The target was a tetratricopeptide repeat protein from an unclassified Streptomyces, possibly just one domain of it. Its site spanned neighbouring helices, mixing small polar side chains with hydrophobic patches.

Target sequence: TARNSLASSYRQAGRTREAITIEERVVADRERLLGGEHPHTLTARANLATSYWQAGRTEESIDLLEQVAADTERLLGGDHPSTLTARHNLATSYQQAGRTEESIDL

Starting nanobody: QVQLVESVGGLVQPGDSLRLSCAASGPLSSKNSMAWFRQVPGKEREFVSHITSEGRTSYADSVEGRFTISRDSAKRTVYLQMNTLAPEDTAAYYCAAYRIGFFPPLFWEEYESWGQGTLVTVSS

A model of the two together, with the target as the first chain:
Amino acid sequence: TARNSLASSYRQAGRTREAITIEERVVADRERLLGGEHPHTLTARANLATSYWQAGRTEESIDLLEQVAADTERLLGGDHPSTLTARHNLATSYQQAGRTEESIDL
Amino acid sequence: QVQLVESVGGLVQPGDSLRLSCAASGPLSSKNSMAWFRQVPGKEREFVSHITSEGRTSYADSVEGRFTISRDSAKRTVYLQMNTLAPEDTAAYYCAAYRIGFFPPLFWEEYESWGQGTLVTVSS
């Protein structure tokens, strides 16, 4: 929680490299402690994907968003609001990266 | 803490339009993004739309093309124009604010500030 707040503050200040450092640790810790499909792990991965995107690491961000959308669907089902949000975020990433055909399928 | 206050919703007929507003009071950063969610009793809050501090917008598939989010130039009021309303749009509508980030959070529990909610009923 404290690490999430610090990472969010770094991101808000435009210090995305520092946010990524923290968020990678949070993801690794949550994967180990809670498992890969736990909602808190999915939240951590989504936050990391956002920081990758803001740092210009678009391929890494998209890859992570793809994982998150797939895992959220498995955990919660295709009609769950969080799954729809995850798919929307992925579609937005494709559109902004110029991959419009892939965004239409989402 | 920031307080968010939605305008009064209403009872409307299918095909009608309705505009909601959400005014922020208190220490809202101009860098906060704003969102609308809705909730049908017995279900979790559902993402409807967001607008970032830079003005980028996104919409849930179920409302795209019918709803439009916008904000005033002072970035303290966000609006939701809801066109072509249908009975499935009946819900309590909530505005929310979240920390700056390109992608909105997956889970509604991640939002920092919420309005009280306003009921929109589209007769069936």
């Amino acid at each position: 929680t404290a690490r999430n707040s610090l990472a969010s503050s770094y991101r808000q200040a435009g210090r995305t490299r520092e946010a990524i450092t923290i968020e990678e640790r949070v993801v690794a810790d949550r994967e180990r402690l809670l498992g890969g499909e736990h909602p808190h792990t999915l939240t951590a991965r989504a936050n990391l994907a956002t920081s990758y995107w803001q740092a210009g690491r678009t391929e890494e961000s998209i890859d992570l968003l793809e994982q998150v959308a797939a895992d959220t669907e498995r955990l919660l089902g295709g009609d769950h609001p969080s799954t729809l949000t995850a798919r929307h975020n992925l579609a937005t990433s494709y559109q902004q990266a110029g991959r419009t055909e892939e965004s239409i399928d989402l | 803490q920031v307080q968010l206050v939605e305008s009064v919703g209403g009872l409307v007929q299918p095909g009608d339009s309705l505009r909601l507003s959400c005014a922020a009071s208190g220490p809202l950063s101009s860098k906060n993004s704003m969102a609308w969610f809705r909730q049908v009793p017995g279900k979790e809050r559902e993402f409807v739309s967001h607008i970032t501090s830079e003005g980028r917008t996104s919409y849930a598939d179920s409302v795209e093309g019918r709803f439009t989010i916008s904000r005033d130039s002072a970035k303290r009021t966000v609006y939701l124009q809801m066109n072509t309303l249908a009975p499935e749009d009946t819900a309590a509508y909530y505005c929310a604010a979240y920390r700056i980030g390109f992608f909105p959070p997956l889970f509604w529990e991640e939002y920092e500030s919420w309005g009280q909610g306003t009921l929109v009923t589209v007769s069936s």

All structures and outcomes here came from prediction, and none from the bench. Numbering ran sequentially along each chain, without an antibody scheme.

At the start, the binder's CDR3 did most of the work. Its Phe102 and Phe103 lay against target Trp53 and Thr92, while its Leu106 and Phe107 sat around target Ser82. Each design was made from the template, meaning the best design up to that point.

Design 1 combined p.Lys31Arg in CDR1 with p.Gly101Pro and p.Phe102Gly in CDR3, and the modelled interaction got much weaker. Binder Lys31 and Gly101 had only grazed the target, whereas Phe102 had covered target Trp53, Thr92 and Gln96. No reliable pose emerged, perhaps because the loop lost a ring and changed its backbone preferences at once.

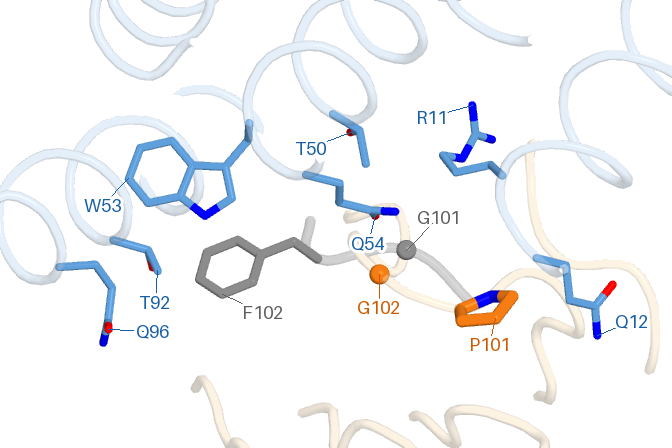
Mutations p.Phe102Gly and p.Gly101Pro, with old side chains gray, new ones orange, and target residues including Trp53, Gln54 and Thr92 blue. The close-ups each come from a single predicted structure, whose polar contacts are dashed; a bond that most other predictions lack is treated as absent in the text.

With p.Phe102Asn, p.Leu106Ile and p.Phe107His, design 2 was far inferior by the score. Binder Phe107 had rested on target Pro39, Leu76 and Ser82. Making both phenylalanines more polar plausibly cost hydrophobic contact, although the variant could not be placed with confidence.

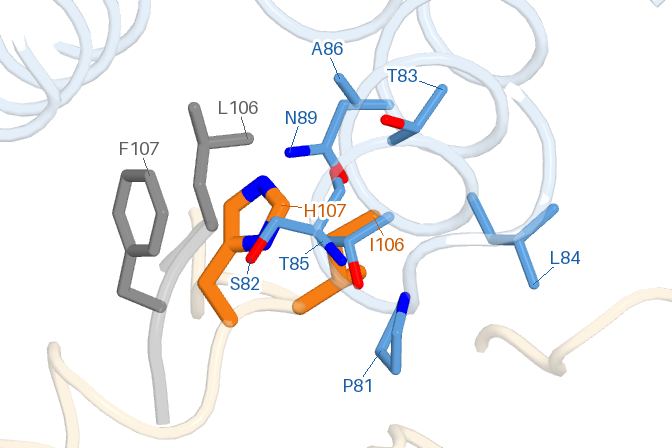
Mutations p.Leu106Ile and p.Phe107His beside target Pro81, Ser82 and Ala86.

Design 3 carried p.Ser29His, p.Phe103Val and p.Pro105Ala, which weakened the modelled interaction sharply and left the pose uncertain. Binder Ser29 and Pro105 had been peripheral, but Phe103 had nestled among target Thr50, Trp53, Leu65, Asn89, Thr92 and Ser93. Valine was probably too short to fill that space.

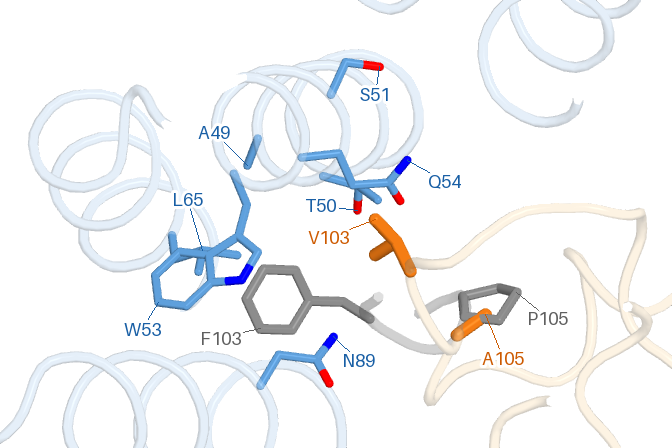
Mutations p.Phe103Val and p.Pro105Ala with target Thr50, Trp53 and Leu65.

Design 4, with p.Ser58Gly, p.Arg99Pro and p.Leu106Ser, scored as greatly inferior. In the template, CDR2's Ser58 touched target His88, binder Arg99 hydrogen-bonded to target Ser8, and binder Leu106 covered target Ala46, Val68 and Ala86. Serine seemed a poor match for that greasy patch, but there was no dependable pose to check.

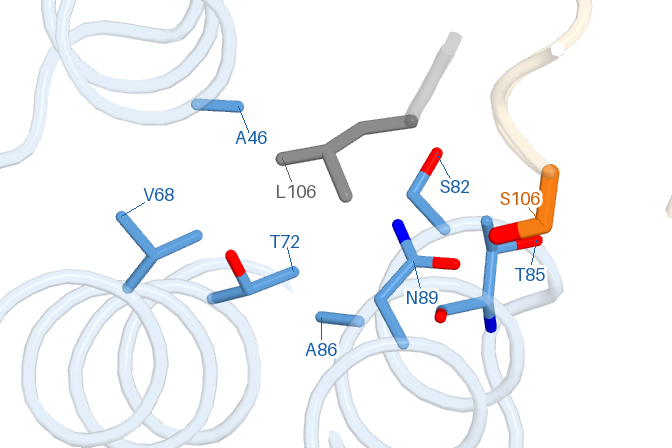
Mutation p.Leu106Ser near target Ala46, Val68 and Ala86.

After p.Tyr59Arg, p.Phe103Leu and p.Phe107Tyr in design 5, the modelled interaction was far weaker, with no convincing pose. Binder Tyr59 had made no consistent contact, so suspicion fell on the CDR3 rings. Leucine kept hydrophobicity but gave up a flat aromatic face, and tyrosine added a hydroxyl that would need a partner if buried.

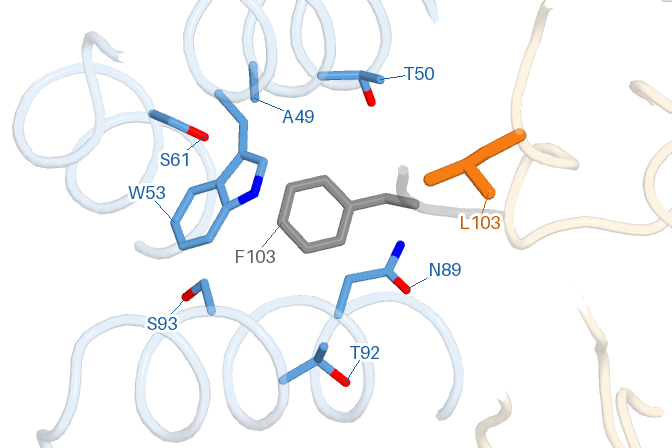
Mutation p.Phe103Leu among target Trp53, Asn89 and Thr92.

Design 6 introduced p.Ser58Gln, p.Arg99Pro and p.Phe107Lys and was much inferior by the score. Its placement was unresolved. Proline could not supply arginine's side-chain hydrogen bond to target Ser8, and lysine may have put a charge beside the target's nonpolar Pro39 and Leu76.

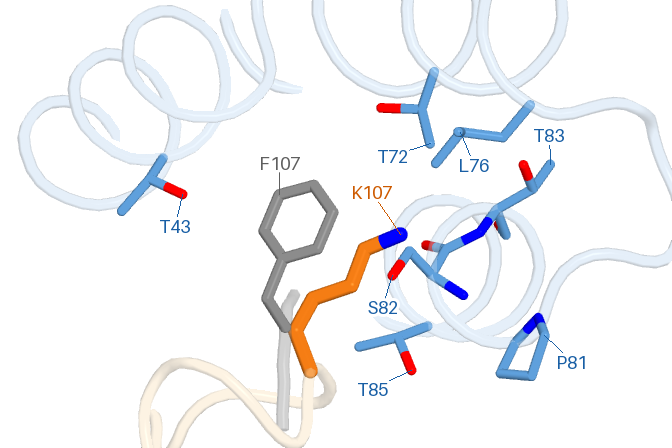
Mutation p.Phe107Lys with target Thr43, Leu76 and Ser82.

In design 7, p.Ser29Phe, p.Arg99Asn and p.Leu106Ile made the modelled interaction stronger. Binder Asn99 still hydrogen-bonded to target Ser8. Binder Ile106 kept the backbone bond to target Ser82 and the contact with Ala86, trading Ala46 and Val68 for Thr85. Phe29 in CDR1 found no steady partner, and contacts with target His88 and Leu76 disappeared, so the interface did not readily explain the gain. All three mutations entered the template.

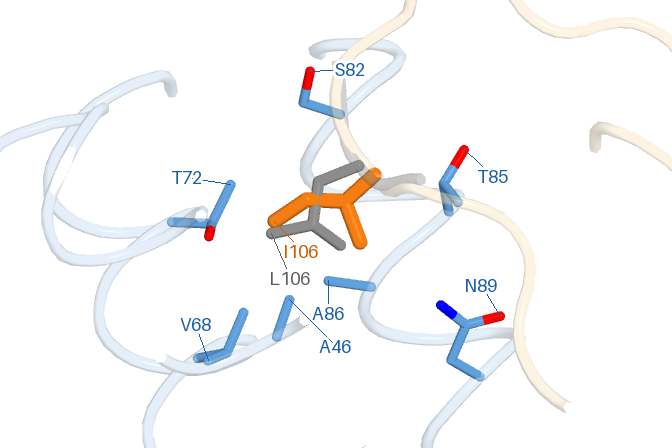
Mutation p.Leu106Ile beside target Ser82, Thr85 and Ala86.

Design 8 paired p.Asn99Arg with p.Pro104Phe and was inferior by the score. In a shifted pose, binder Phe104 leaned on target His88 and kept the backbone bond to Asn89. Binder Arg99 hydrogen-bonded to target Gln54 but approached the positively charged Arg11, and binder Phe107 left target Pro39. With gains and losses mixed, no single cause stood out.

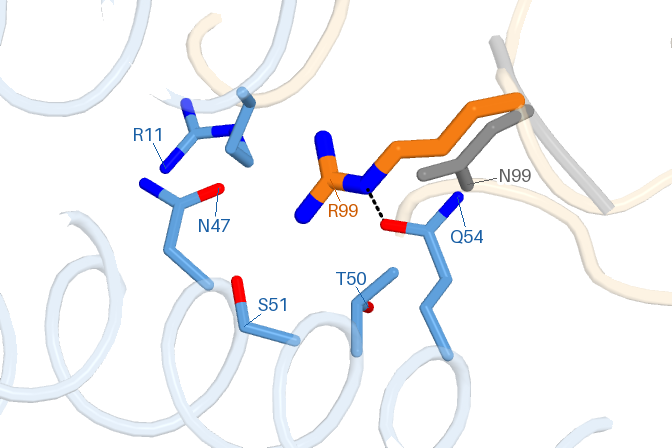
Mutation p.Asn99Arg near target Arg11, Thr50 and Gln54.

The mutations in design 9 were p.Pro104Ala, p.Ile106Val and p.Glu112Leu, and the modelled interaction weakened greatly. No trustworthy pose remained. Binder Glu112 had lacked a stable contact, so the likelier causes were a looser loop at target Asn89 and less bulk against target Thr85 and Ala86.

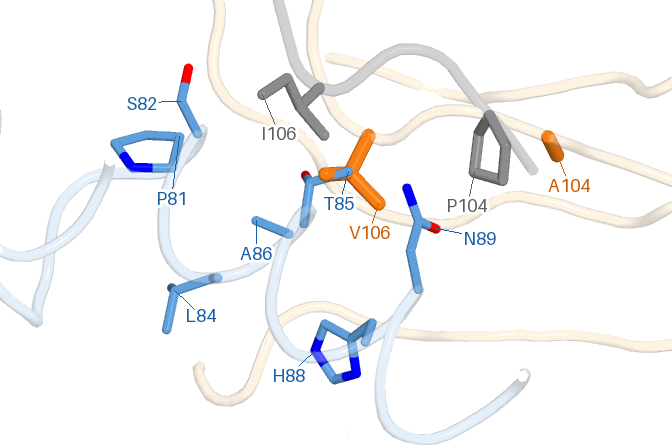
Mutations p.Ile106Val and p.Pro104Ala with target Thr85, Ala86 and Asn89.

Design 10 brought together p.Asn32Tyr, p.Phe102His and p.Pro104Phe, and scored about level with the template, which was retained. Binder His102 stayed on target Trp53 and made backbone hydrogen bonds to His88 and Thr92. Binder Phe104 met target His88, while Tyr32 in CDR1 made no lasting contact. Binder Phe103 lost target Leu65 and Ser93, possibly offsetting the gains.

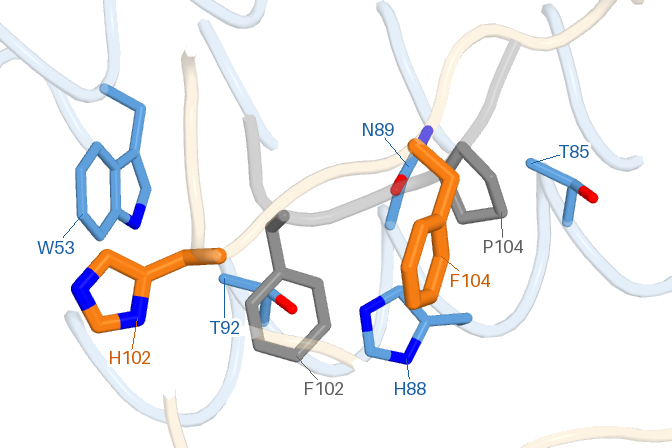
Mutations p.Phe102His and p.Pro104Phe beside target Trp53, His88 and Thr92.

With p.Pro105Ala, p.Ile106Tyr and p.Glu112Phe, design 11 proved far inferior by the score and could not be positioned reliably. Of the replaced residues, only Ile106 had been closely engaged, against target Thr85 and Ala86. Tyrosine may have been too large there.

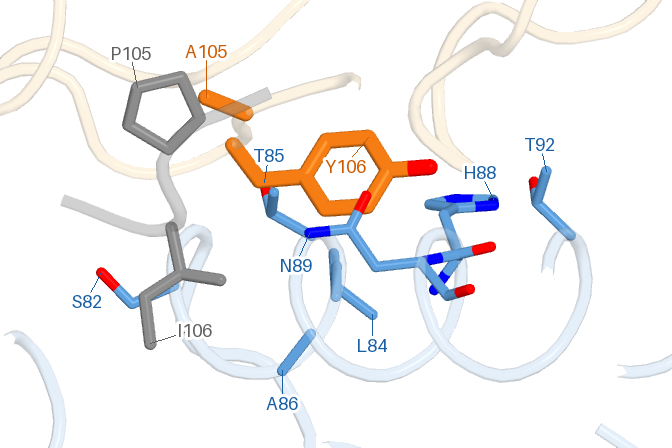
Mutations p.Ile106Tyr and p.Pro105Ala near target Ser82, Thr85 and Ala86.

Design 12 contained p.Gly101Lys, p.Phe103Thr and p.Phe107Gln, and its modelled interaction was weaker. The nanobody adopted a different pose, in which none of the new residues held onto the target. Replacing the rings that had met target Trp53 and Pro39 with polar groups probably removed anchors for the earlier arrangement.

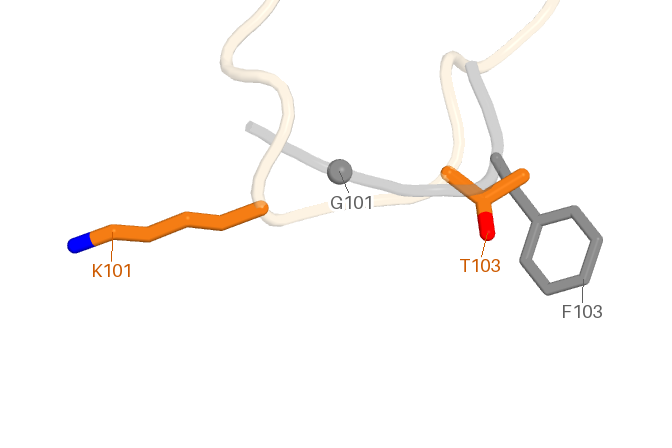
Mutations p.Phe103Thr and p.Gly101Lys, with no target residue near enough to draw.

Design 13 joined p.Pro104Phe to p.Pro105Gly, and the modelled interaction got much stronger. Binder Phe104 again lay on target His88 with its backbone bonded to Asn89, while Gly105, like the proline, only brushed target Thr85. The pose shifted, bringing framework Phe47 onto target Pro81, CDR2's His50 onto target Thr85, and binder Tyr98 into a hydrogen bond with target Thr50. Binder Phe103 and Phe107 gave up some packing.

Phe104 had appeared in designs 8 and 10 without a net gain, so glycine's flexibility may have let the loop settle around it. Neither mutation was tested alone, and both joined the template.

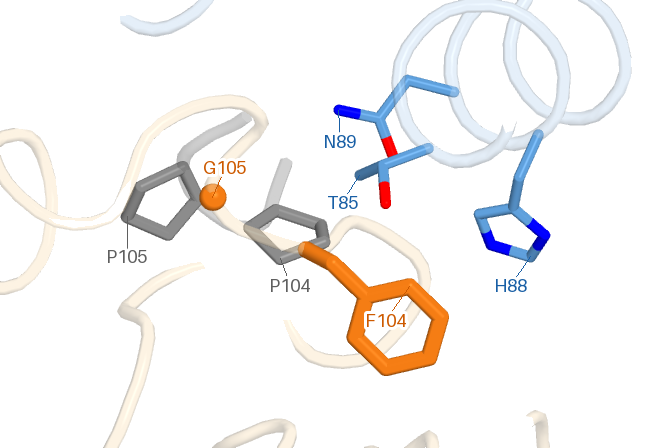
Mutations p.Pro104Phe and p.Pro105Gly with target Thr85, His88 and Asn89.

Design 14, carrying p.Asn32Tyr, p.Asn99Arg and p.Phe102His, was superior by the score and became the template. Binder Asn99 had scarcely reached target Gln54, whereas the longer arginine hydrogen-bonded to target Asn47, Ser51 and Gln54 and lay along Thr50 and Arg11. That network, richer than in design 8, may have outweighed the nearby like charge.

Binder His102 kept contact with target Thr92 and Gln96 and added hydrogen bonds to Trp53 and Gln96, which a phenyl ring could not offer. Binder Tyr32 still had no steady partner. The credit could not be divided among the mutations.

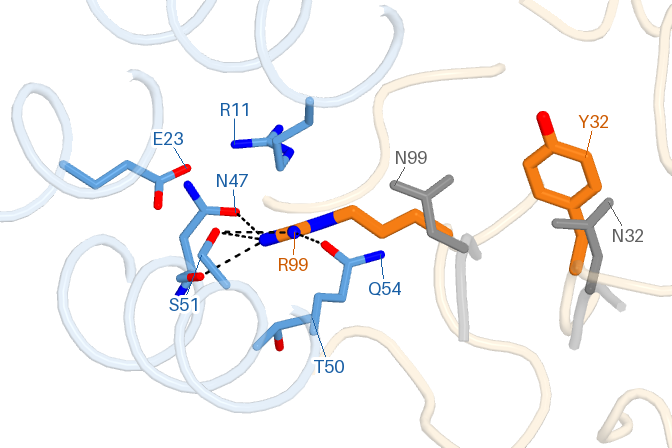
Mutations p.Asn99Arg and p.Asn32Tyr with target Arg11, Asn47, Ser51 and Gln54.

In design 15, p.Tyr98Thr, p.Phe103Trp and p.Glu112Arg left the modelled interaction far weaker and the pose undetermined. Binder Tyr98 had bonded to target Thr50, and binder Glu112 had by now formed a salt bridge with target Arg11 and a hydrogen bond to Ser8. Reversing that charge probably caused repulsion, while tryptophan may have crowded the space beside target Trp53.

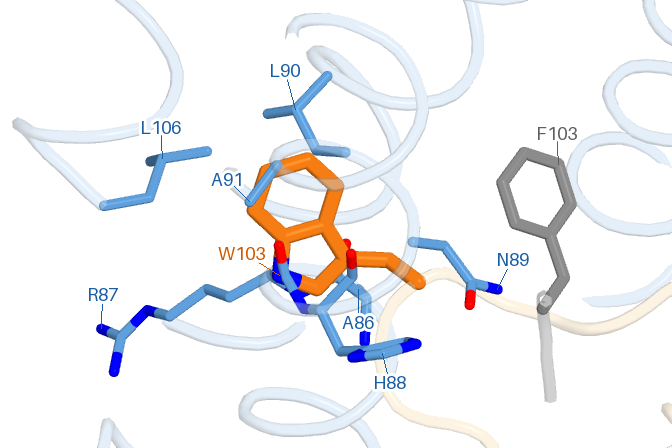
Mutation p.Phe103Trp near target Ala86, His88 and Asn89.

Design 16 used p.Arg99Trp and p.Phe103Tyr and came out greatly inferior by the score, without a credible pose. Tryptophan could hardly reproduce arginine's bonds to target Asn47, Ser51 and Gln54. Tyrosine's hydroxyl may also have fitted badly among target Trp53, Asn89 and Ser93.

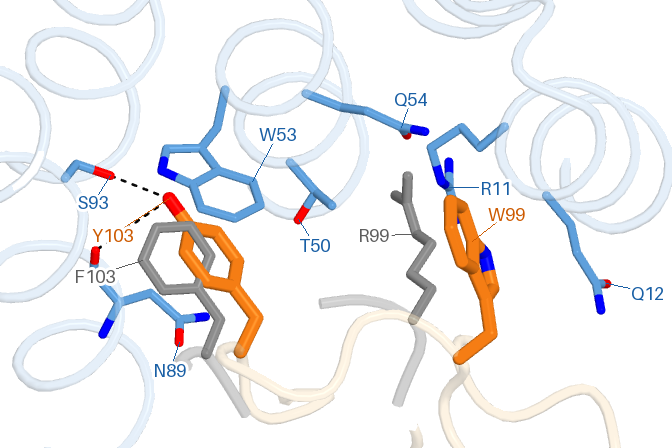
Mutations p.Phe103Tyr and p.Arg99Trp with target Arg11, Trp53 and Asn89.

With p.Tyr98His, p.Arg99Lys and p.Gly105Pro in design 17, the modelled interaction became much weaker. No pose was reliable enough to show why. Lysine kept the charge but lacked the branched guanidinium group suited to the target's polar patch, histidine may have missed target Thr50, and proline presumably stiffened the loop again.

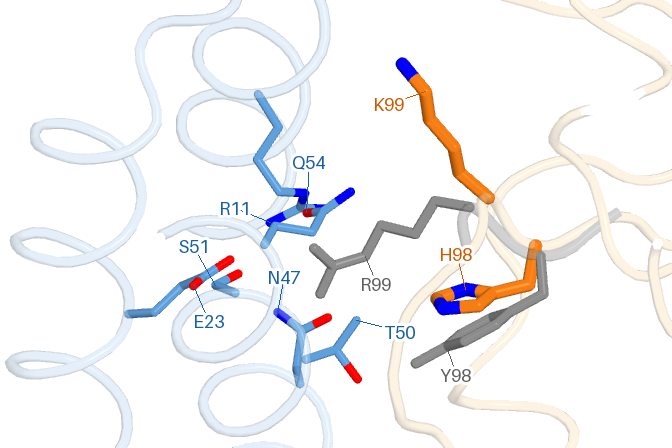
Mutations p.Arg99Lys and p.Tyr98His beside target Asn47, Thr50 and Gln54.

Design 18 combined p.Ile100Leu, p.His102Met and p.Gly105Thr and was far inferior by the score. Binder Leu100 kept target Thr50 and Gln54 but lost Trp53, and binder Met102 dropped the hydrogen bonds to target Trp53 and Gln96. Binder Thr105 still only skimmed target Thr85. The supporting contacts from binder Phe47 and His50 also vanished, and new packing elsewhere apparently did not compensate.

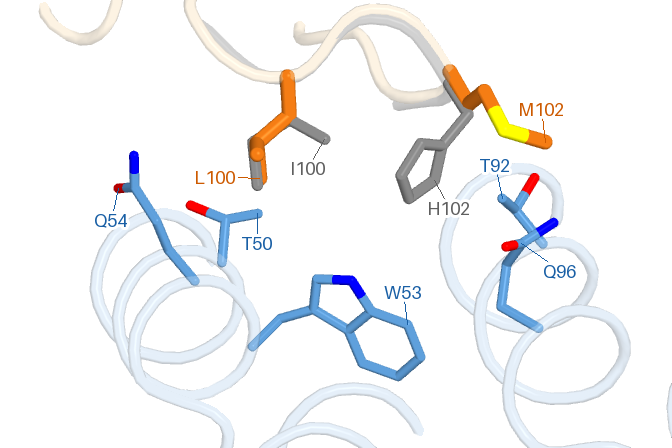
Mutations p.His102Met and p.Ile100Leu with target Thr50, Trp53 and Gln96.

In design 19, p.His102Pro, p.Phe104Gly and p.Ile106Leu weakened the modelled interaction by a wide margin. Binder Pro102 touched target Trp53, Thr92 and Gln96 but made no hydrogen bonds, and binder Gly104 lost target His88. Binder Leu106 packed only against target Ala86, where isoleucine had also reached Ala46, Val68, Ser82 and Thr85. New bonds from binder Arg56 to target Thr92 and Gln95 seemed unable to offset the thinner packing.

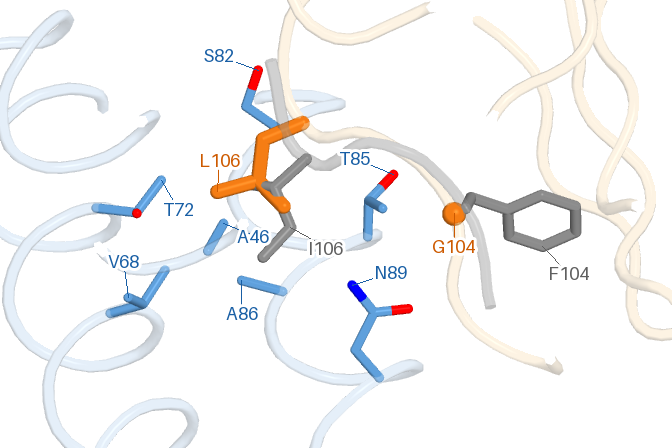
Mutations p.Ile106Leu and p.Phe104Gly near target Val68, Ala86 and Asn89.

The best overall was design 14, with a confidently predicted interface and a far stronger modelled interaction than the start. It carried p.Ser29Phe, p.Asn32Tyr, p.Phe102His, p.Pro104Phe, p.Pro105Gly and p.Leu106Ile, with position 99 back at arginine.

Final sequence: QVQLVESVGGLVQPGDSLRLSCAASGPLFSKYSMAWFRQVPGKEREFVSHITSEGRTSYADSVEGRFTISRDSAKRTVYLQMNTLAPEDTAAYYCAAYRIGHFFGIFWEEYESWGQGTLVTVSS

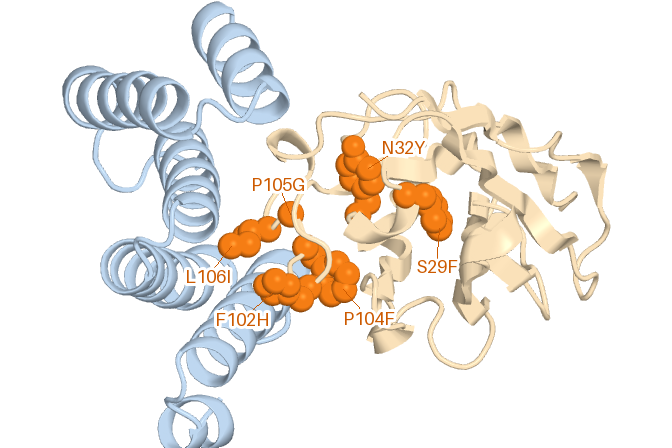
The whole final complex, with the target pale blue, the binder pale orange and side chains differing from the start as orange spheres.

Against this target, the predictions favored a CDR3 with a hydrophobic centre and polar flanks. The centre placed Phe103 between target Trp53 and Asn89, Phe104 on target His88, Ile106 over target Ala46, Val68 and Ala86, and Phe107 by target Leu42 and Thr43. It turned through a flexible Gly105 and made backbone bonds to target Ser82 and Asn89. On the flanks, the favored binder residues were Tyr98 and Arg99 for hydrogen bonds around target Thr50, His102 for target Trp53 and Gln96, and an acidic Glu112 opposite target Arg11, with binder Ile100 adding packing at target Trp53.

The predictions disfavored every design that replaced binder Phe103 or Phe107, even conservatively. The same held for serine, valine or tyrosine at 106, proline at 99, loss of the charge at 112, and replacing Gly105 once it was present. Because mutations always came in groups, these were preferences among combinations, and the contribution of any one side chain remained an inference.